User: The target is a NifB/NifX family molybdenum-iron cluster-binding protein from Pleomorphochaeta sp., possibly just one domain of it.
Target sequence: MKIGIALMEKNIEKDINQTFARAPYFAIYNSDNKEVVYFNNAAKDVSGGAGVKAAQFFVDNNVDAIIAYRLGENAVQVLTKSNIKLFAPREELTAINNINLLIDNELNTLVDIHSGYHHG
Starting binder, a 92-residue minibinder: SLEGKTLEEYKELLSLEVKDLQKKGFTDENISDIIDYIQELITMKSREEAVNEIVESMGKDLLGKVDITDEEFKTILSNMFDILKERDKLLQ

Backbone model:
């Protein structure tokens, strides 16, 4: 499973970046071999479509899931159209710890607000 | 007041701001980026902080290509921020 995240530094021992589209770096963690690849985010300085371009980057890299604090609705549309699953990080944990929680199926979906009842 | 509207009313209000941006020369790609950027900042920044960040990040390159002043752009962004913030409360 390939897991995408946004980072302030090229280090998954640090926190997931609170913003997505204009984060300076992306990482893709492959749970099958436990390898991570880091990328400079080409979309961080664009004047238009940064959310869509960031989402398309993960689509083009065959990512299966993304862990992000918040996504714009246009980025979400691109990601969900490609069947990429979206998860919310736990704020107190690093990127690698959140990745391990995702692998253990212990993270909430990013847009899981309709399990039949509303939560405040 | 902006509070207490329906989802359809917020959609209508947002569409008016979008149409204003389109009239000033913003592309659909520019507008989708603005909406996404606001949505990423909406829970961590005040309106003024978010608007200033978006103008600093996008405005230098973009404002040379569209028919808008900094003040007009900040006003539209402020309106969009408020609309999207209230709409998001209904989607929670």
């Amino acid at each position: 499973m390939k897991i995408g995240i946004a980072l302030m530094e090229k280090n998954i021992e640090k926190d997931i970046n609170q913003t997505f589209a204009r984060a300076p770096y992306f990482a893709i963690y492959n749970s099958d071999n436990k390898e991570v690849v880091y990328f400079n985010n080409a979309a961080k300085d664009v004047s238009g479509g940064a959310g869509v371009k960031a989402a398309q980057f993960f689509v083009d890299n065959n990512v299966d899931a993304i862990i992000a604090y918040r996504l714009g609705e246009n980025a979400v549309q691109v990601l969900t159209k490609s069947n990429i699953k979206l998860f919310a990080p736990r704020e107190e944990l690093t990127a690698i710890n959140n990745i391990n929680l995702l692998i253990d199926n212990e993270l909430n979906t990013l847009v899981d607000i309709h399990s039949g009842y509303h939560h405040g | 007041s902006l509070e207490g509207k329906t989802l359809e009313e917020y959609k209508e209000l947002l569409s008016l701001e979008v149409k204003d941006l389109q009239k000033k020369g913003f592309t659909d790609e520019n507008i989708s980026d603005i909406i996404d950027y606001i949505q990423e900042l909406i829970t961590m920044k005040s309106r003024e902080e978010a608007v200033n960040e978006i103008v600093e990040s996008m405005g230098k390159d973009l404002l040379g290509k569209v028919d808008i002043t900094d003040e007009e752009f900040k006003t539209i962004l402020s309106n969009m921020f408020d609309i999207l913030k209230e709409r998001d409360k209904l989607l929670q």
No lab has measured anything here: the structures are computed, and each mutation's effect is called from a structure prediction model's own score for the interface. The first trial is Tyr37Phe, in the binder's helix 2. With respect to the target, is this variant predicted to improve on the parent, here the starting design?

Advisor: No, it is predicted to be a step backward. The binder's Tyr37 lies against the target's Arg22, and Phe37 still does. The mutation removes only a hydroxyl, so the loss may reflect the missing polar group, though no hydrogen bond from it is seen in the model. The parent stays as it was.

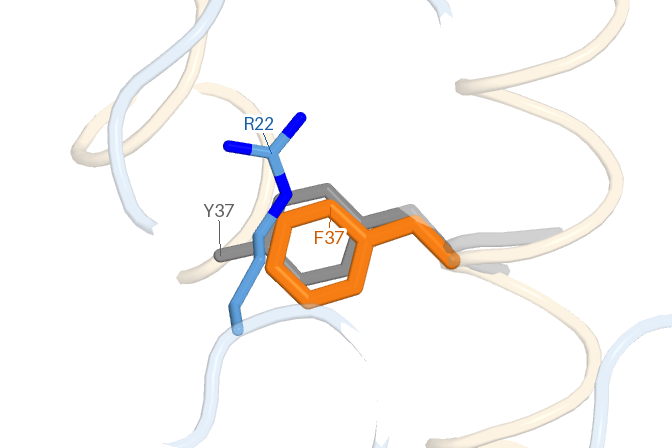
Tyr37Phe in the binder, old side chain gray and new one orange, beside the target's Arg22 in blue. The close-ups each come from a single predicted structure, whose polar contacts are dashed; only those that persist from model to model count as bonds in the text.

User: Next is Asp33Glu, also in helix 2, made on the same parent. Claim: this variant is a better binder than the parent. Agree or disagree?

Advisor: Disagree; it is predicted to bind much worse. In the parent, the binder's Asp33 forms a salt bridge with the target's Arg22, hydrogen-bonds to the backbone of Gly49 and Ala50, and sits against Gly48, Gly49 and Ala50. With Glu33 the model no longer settles on a way of docking. The charge is unchanged, so the extra length is the likely problem: this site seems to fit only the shorter acid. The parent is kept.

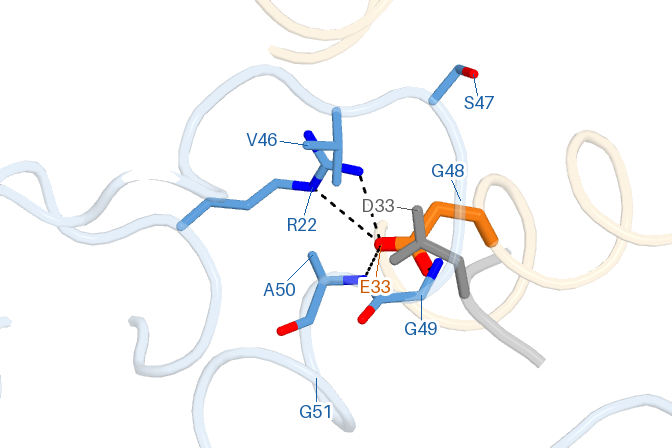
Asp33Glu in the binder, with the target's Arg22 and the loop and helix start from Val46 to Gly51.

User: Back to position 37, with Tyr37Met. Following this mutation, how does the binder compare with the parent in its binding to the target?

Advisor: It is predicted to bind far worse. Tyr37's contact with the target's Arg22 has no dependable replacement, because the model gives no trustworthy placement for the variant. Phe37 cost less than Met37 does, which suggests that an aromatic ring matters here beside the arginine. The starting design remains the parent.

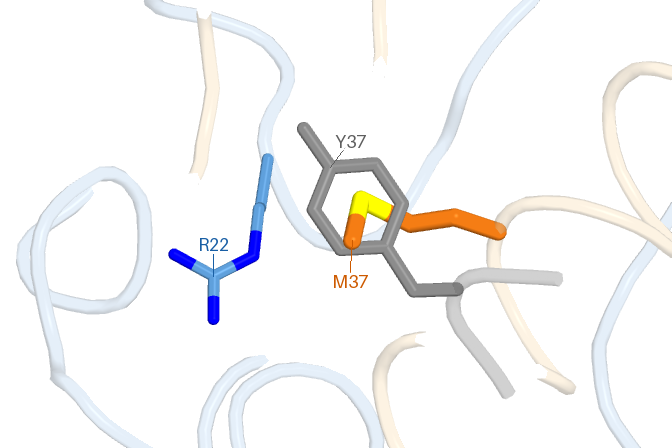
Tyr37Met in the binder, beside the target's Arg22.

User: Met44Phe, further along helix 2. Is it predicted to be an improvement on the parent?

Advisor: No, the two are predicted to be roughly equal. The binder's Met44 touches the target's Gln18 and Thr19. Phe44 keeps Gln18, gives up Thr19 and reaches Tyr69, while the binder's Leu62 gains a contact with Ser47. These gains and losses may simply offset one another. The mutation isn't carried forward.

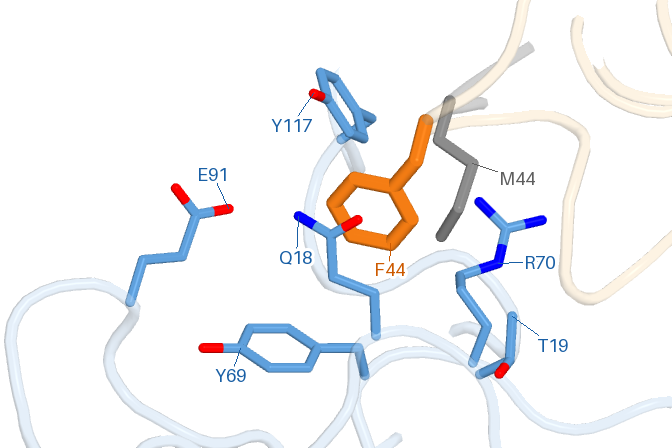
Met44Phe in the binder, with the target's Gln18, Thr19 and Tyr69 among the residues drawn.

User: Glu40Gln, again in helix 2. Claim: this variant is a better binder than the parent. Agree or disagree?

Advisor: Disagree; a much weaker binder is predicted. The Glu40 side chain hydrogen-bonds to the backbone of the target's Phe20 and Ala21 and rests against Phe20. Gln40 is almost the same size and still polar, yet the docked arrangement can't be predicted with any confidence. What changes is the negative charge, so the charge itself probably matters. The parent stands.

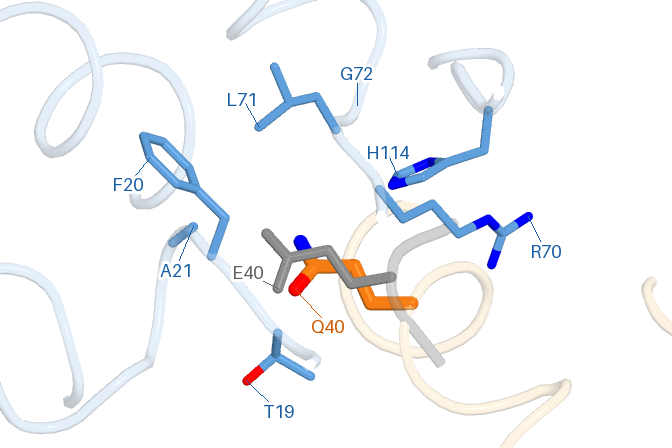
Glu40Gln in the binder, near the target's Phe20 and Ala21.

User: Now helix 4, with Arg87Ala. How is the binder expected to compare with the parent after this mutation?

Advisor: It is expected to bind far worse. The binder's Arg87 forms a salt bridge with the target's Glu73. Alanine has neither the charge nor the reach to do so, and the model loses its grip on the complex. Losing that ion pair is the likely reason. The parent is unchanged.

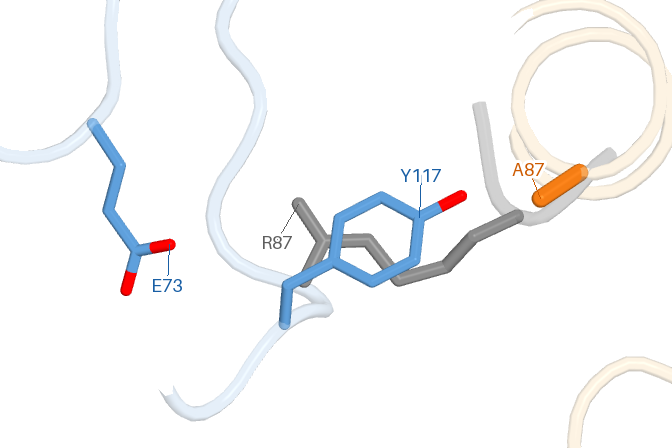
Arg87Ala in the binder, with the target's Glu73 and Tyr117.

User: Asp33 again, this time as Asp33Leu. Is the variant predicted to be an improvement on the parent?

Advisor: No, it is predicted to be a large step backward. Leucine is similar in size to aspartate but can't pair with the target's Arg22 or hydrogen-bond to the backbone of Gly49 and Ala50. No reliable docked structure comes out. A greasy side chain seems a poor substitute for an acid here. The starting design is still the parent.

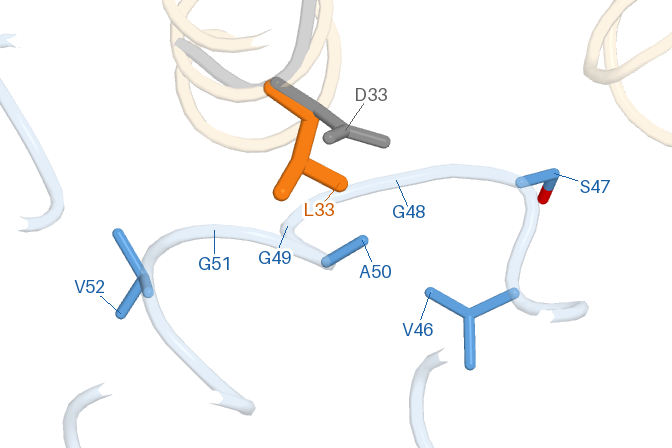
Asp33Leu in the binder, laid onto the earlier design's pose, against the target's Val46 to Val52.

User: Asp88Glu, in helix 4. Claim: this variant is a better binder than the parent. Agree or disagree?

Advisor: Agree, it is predicted to bind better. The binder's Asp88 has a salt bridge with the target's Arg70. Glu88 keeps it and also touches Ile113, as does the binder's Leu91 nearby. The longer acid probably helps by adding contact without giving up the charge pair. The design with Glu88 becomes the parent.

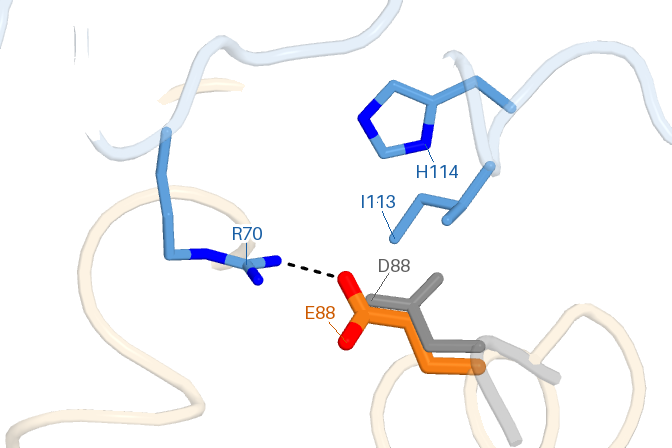
Asp88Glu in the binder, with the target's Arg70, Ile113 and His114.

User: On that new parent, Met44Asp. How does the binder compare in its binding to the target?

Advisor: It is predicted to bind worse. Met44 lies on the target's Gln18 and Thr19, whereas Asp44 has only a faint contact with Gln18. Contacts elsewhere go too: the binder's Thr43 with Arg70, Met58 with Ser47, and Leu91 with Ile113. A short, charged side chain probably can't replace methionine's greasy bulk. The Glu88 design remains the parent.

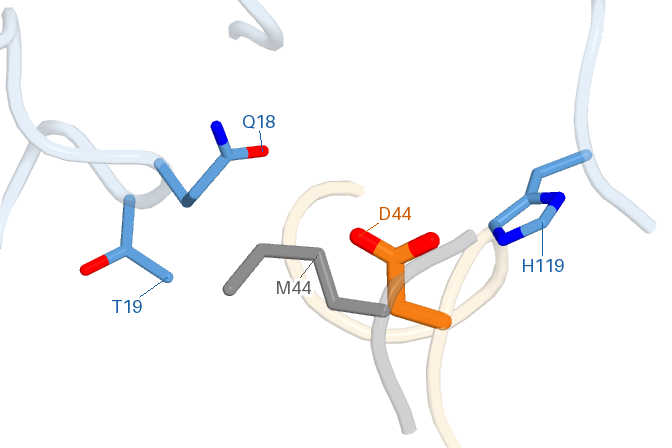
Met44Asp in the binder, with the target's Gln18, Thr19 and His119.

User: Asp33Ala comes next. Is it predicted to be an improvement on the parent?

Advisor: No, the prediction is a much poorer binder. Alanine drops the whole acidic group, and with it the means to pair with the target's Arg22 and to hydrogen-bond to Gly49 and Ala50. The model can't place the variant convincingly. Like leucine, alanine lacks the acid this site appears to need. The parent stays.

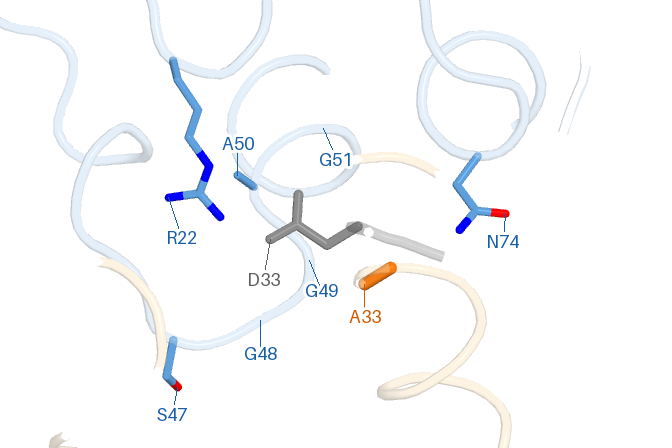
Asp33Ala in the binder, with the target's Arg22 and Ser47 to Gly51 among the residues drawn.

User: Glu29Gln, near the start of the helix 2 contact surface. Claim: this variant is a better binder than the parent. Agree or disagree?

Advisor: Disagree; it is predicted to bind far worse. The binder's Glu29 sits against the target's Gly48 and Gly49, and its backbone hydrogen-bonds to the backbone of Gly49. The variant has no well-defined docked pose. The mutation takes away a negative charge, but none of the contacts depends on that charge, so they don't explain the size of the loss. The parent is kept.

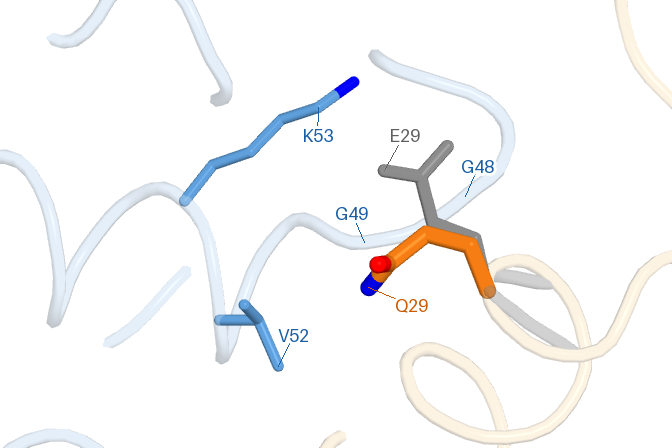
Glu29Gln in the binder, laid onto the earlier design's pose, near the target's Gly48, Gly49, Val52 and Lys53.

User: Asp36Trp, in the middle of helix 2. How is the binder expected to compare with the parent?

Advisor: Far worse binding is expected. The Asp36 side chain hydrogen-bonds to the backbone of the target's Glu73, Asn74 and Ala75 and to the Asn74 side chain, and it touches Gly72. Tryptophan is much larger and has no acid group, and the model finds no convincing fit. Either the bulk or the lost hydrogen bonding could be to blame. The parent doesn't change.

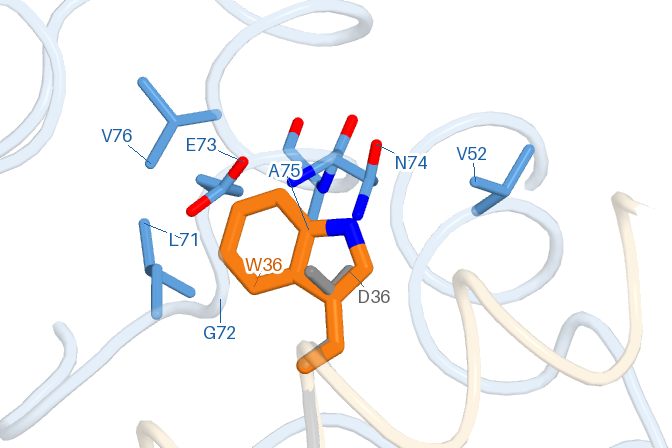
Asp36Trp in the binder, laid onto the earlier design's pose, with the target's Gly72 to Ala75 among the residues drawn.

User: Met44Leu, still on the Glu88 parent. Is it predicted to be an improvement?

Advisor: Yes, an improvement is predicted. Leu44 touches the target's Gln18 but no longer Thr19, so the contact list alone doesn't explain the gain. One possibility is that a compact greasy side chain suits this spot better than a long, flexible one. The parent now carries Leu44 and Glu88.

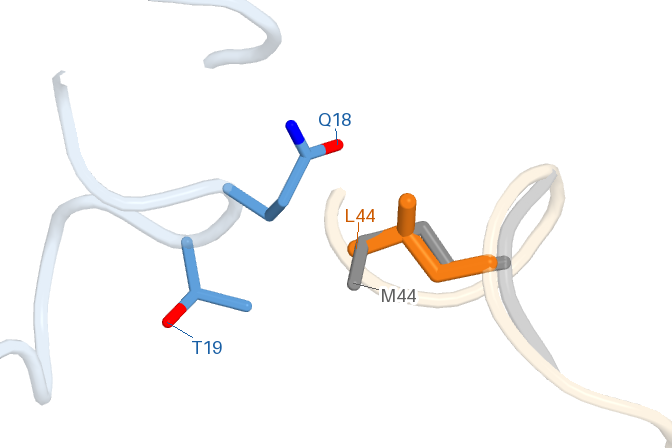
Met44Leu in the binder, with the target's Gln18 and Thr19.

User: Ser57Asp, in helix 3. Claim: this variant is a better binder than the parent. Agree or disagree?

Advisor: Agree, the prediction is for better binding. The binder's Ser57 hydrogen-bonds to the target's Arg22; Asp57 forms a salt bridge with it instead. Placing a negative charge beside the arginine is the likely source of the gain. Asp57 joins Leu44 and Glu88 in the parent.

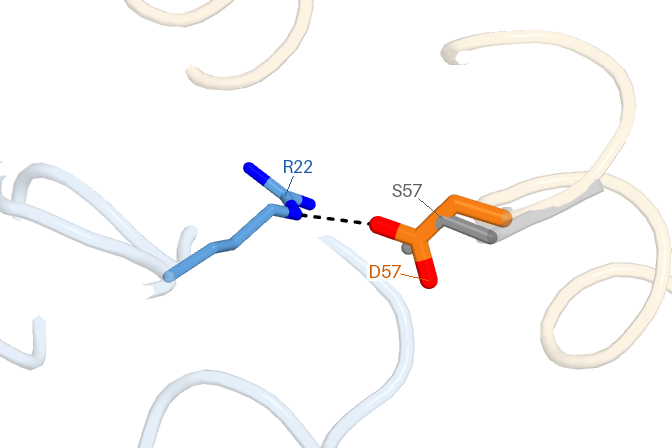
Ser57Asp in the binder, beside the target's Arg22.

User: Gln39Ile, in helix 2. How does the binder compare with the parent after this mutation?

Advisor: It is predicted to bind far worse. Ile39 keeps its backbone hydrogen bond to the target's Arg70 and still touches Gly72 and Glu73. What disappears are the Gln39 side chain's hydrogen bonds to Glu73, both to its backbone and to its side chain. Isoleucine has no polar group to make them, which probably accounts for the drop. The parent stays.

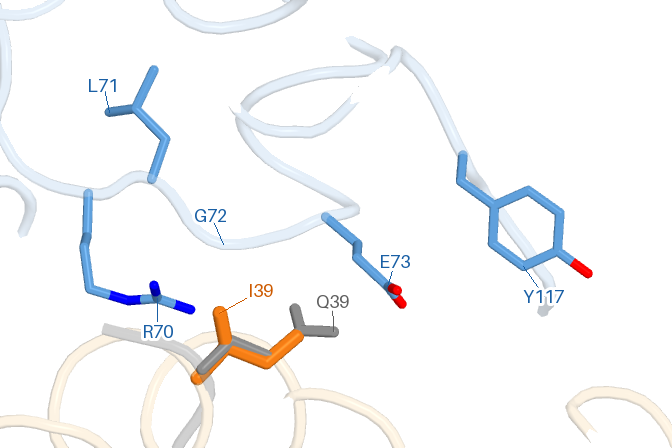
Gln39Ile in the binder, with the target's Arg70, Gly72 and Glu73 among the residues drawn.

User: Asp61Glu, in helix 3. Is it predicted to be an improvement on the parent?

Advisor: No, it is predicted to be a large step backward. Asp61 touches the target's Ser47, and so does Glu61, so the contacts don't show why. The charge is the same, which leaves the added length as a tentative suspect. The parent is unchanged.

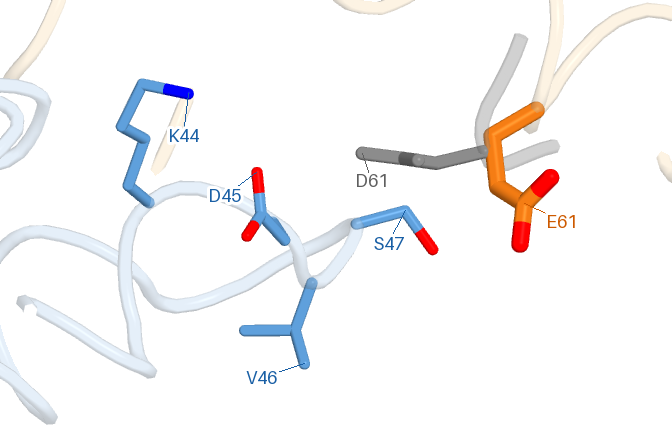
Asp61Glu in the binder, with the target's Lys44 to Ser47.

User: Position 44 once more, now Leu44Tyr. Claim: this variant is a better binder than the parent. Agree or disagree?

Advisor: Disagree; much worse binding is predicted. Both Leu44 and Tyr44 touch the target's Gln18, so the contacts leave the drop unexplained. Tyrosine is bulkier and carries a hydroxyl, and either could be unwelcome. Leu44 stays in the parent.

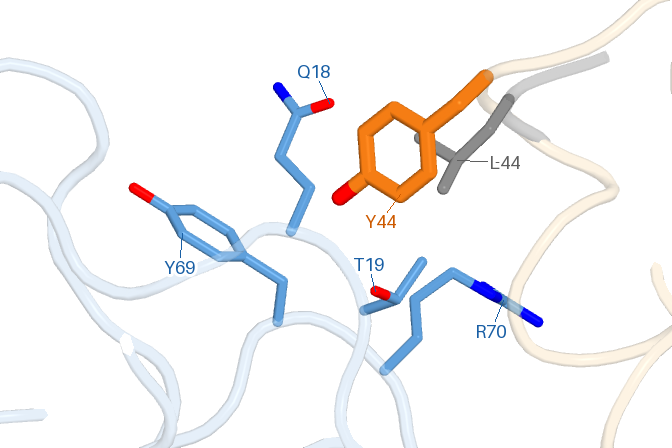
Leu44Tyr in the binder, with the target's Gln18, Thr19, Tyr69 and Arg70.

User: Gln39Arg. How is the binder expected to compare with the parent?

Advisor: It is expected to bind far worse. Gln39 hydrogen-bonds to the target's Glu73 through its side chain and to Arg70 through its backbone. Arginine might seem suited to Glu73, but the model yields no docking it can stand behind. Its greater size, or its positive charge close to Arg70, may be the trouble. The mutation is dropped.

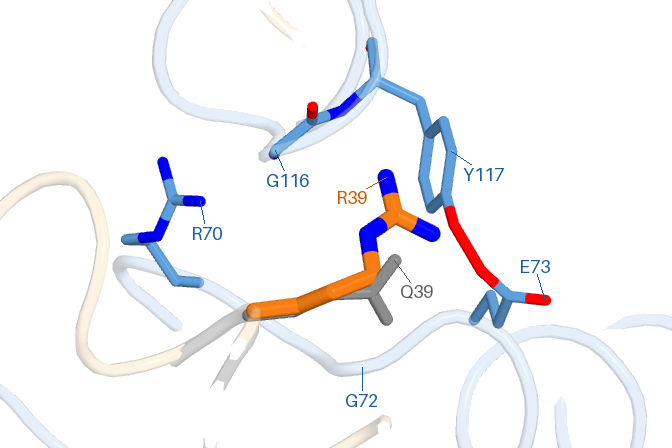
Gln39Arg in the binder, laid onto the earlier design's pose, with the target's Arg70, Gly72, Glu73, Gly116 and Tyr117.

User: Which design is the overall best, and what does this target want from a binder?

Advisor: The best is the parent from the last trial, which differs from the start by Met44Leu, Ser57Asp and Asp88Glu. It is predicted to bind far better than the starting design.
Final binder: SLEGKTLEEYKELLSLEVKDLQKKGFTDENISDIIDYIQELITLKSREEAVNEIVEDMGKDLLGKVDITDEEFKTILSNMFDILKEREKLLQ

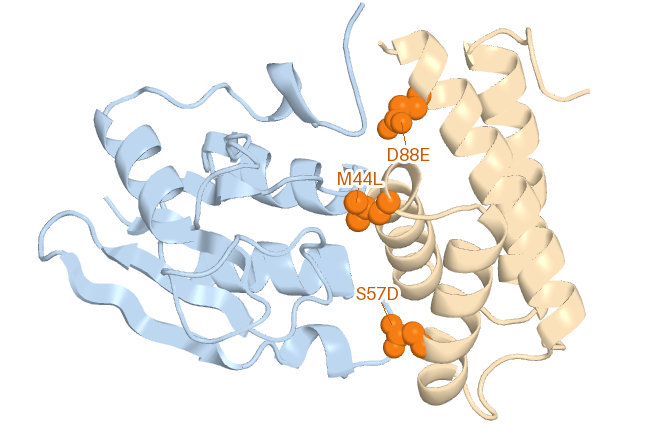
The whole final complex, target pale blue and binder pale orange, with the side chains changed from the start as orange spheres.

The predictions favor a binder that meets this target with well-placed charge and polarity, mostly from helix 2. Asp33 carries much of the interface, facing the target's Arg22, Gly49 and Ala50: glutamate, leucine and alanine all fail there, so keep an acid, and the short one. Glu40, facing Phe20 and Ala21, seems to need its full negative charge. Glu29 also tolerates no loss of charge in the one trial made, for reasons the contacts don't show. Keep Asp36 by Asn74, where tryptophan fails, and Gln39 by Glu73, where neither a greasy nor a positively charged replacement works.

Around Arg22, the predictions also favor an acid at position 57 and tyrosine at 37, with phenylalanine a lesser choice and methionine a poor one. In helix 4, Arg87 should stay to pair with Glu73, and glutamate suits position 88 opposite Arg70. Length needs testing site by site: the longer acid helps at 88 but hurts at 33 and 61.

Position 44, against Gln18, favors a compact greasy side chain. Leucine beats methionine, phenylalanine roughly matches methionine, and aspartate and tyrosine are best avoided.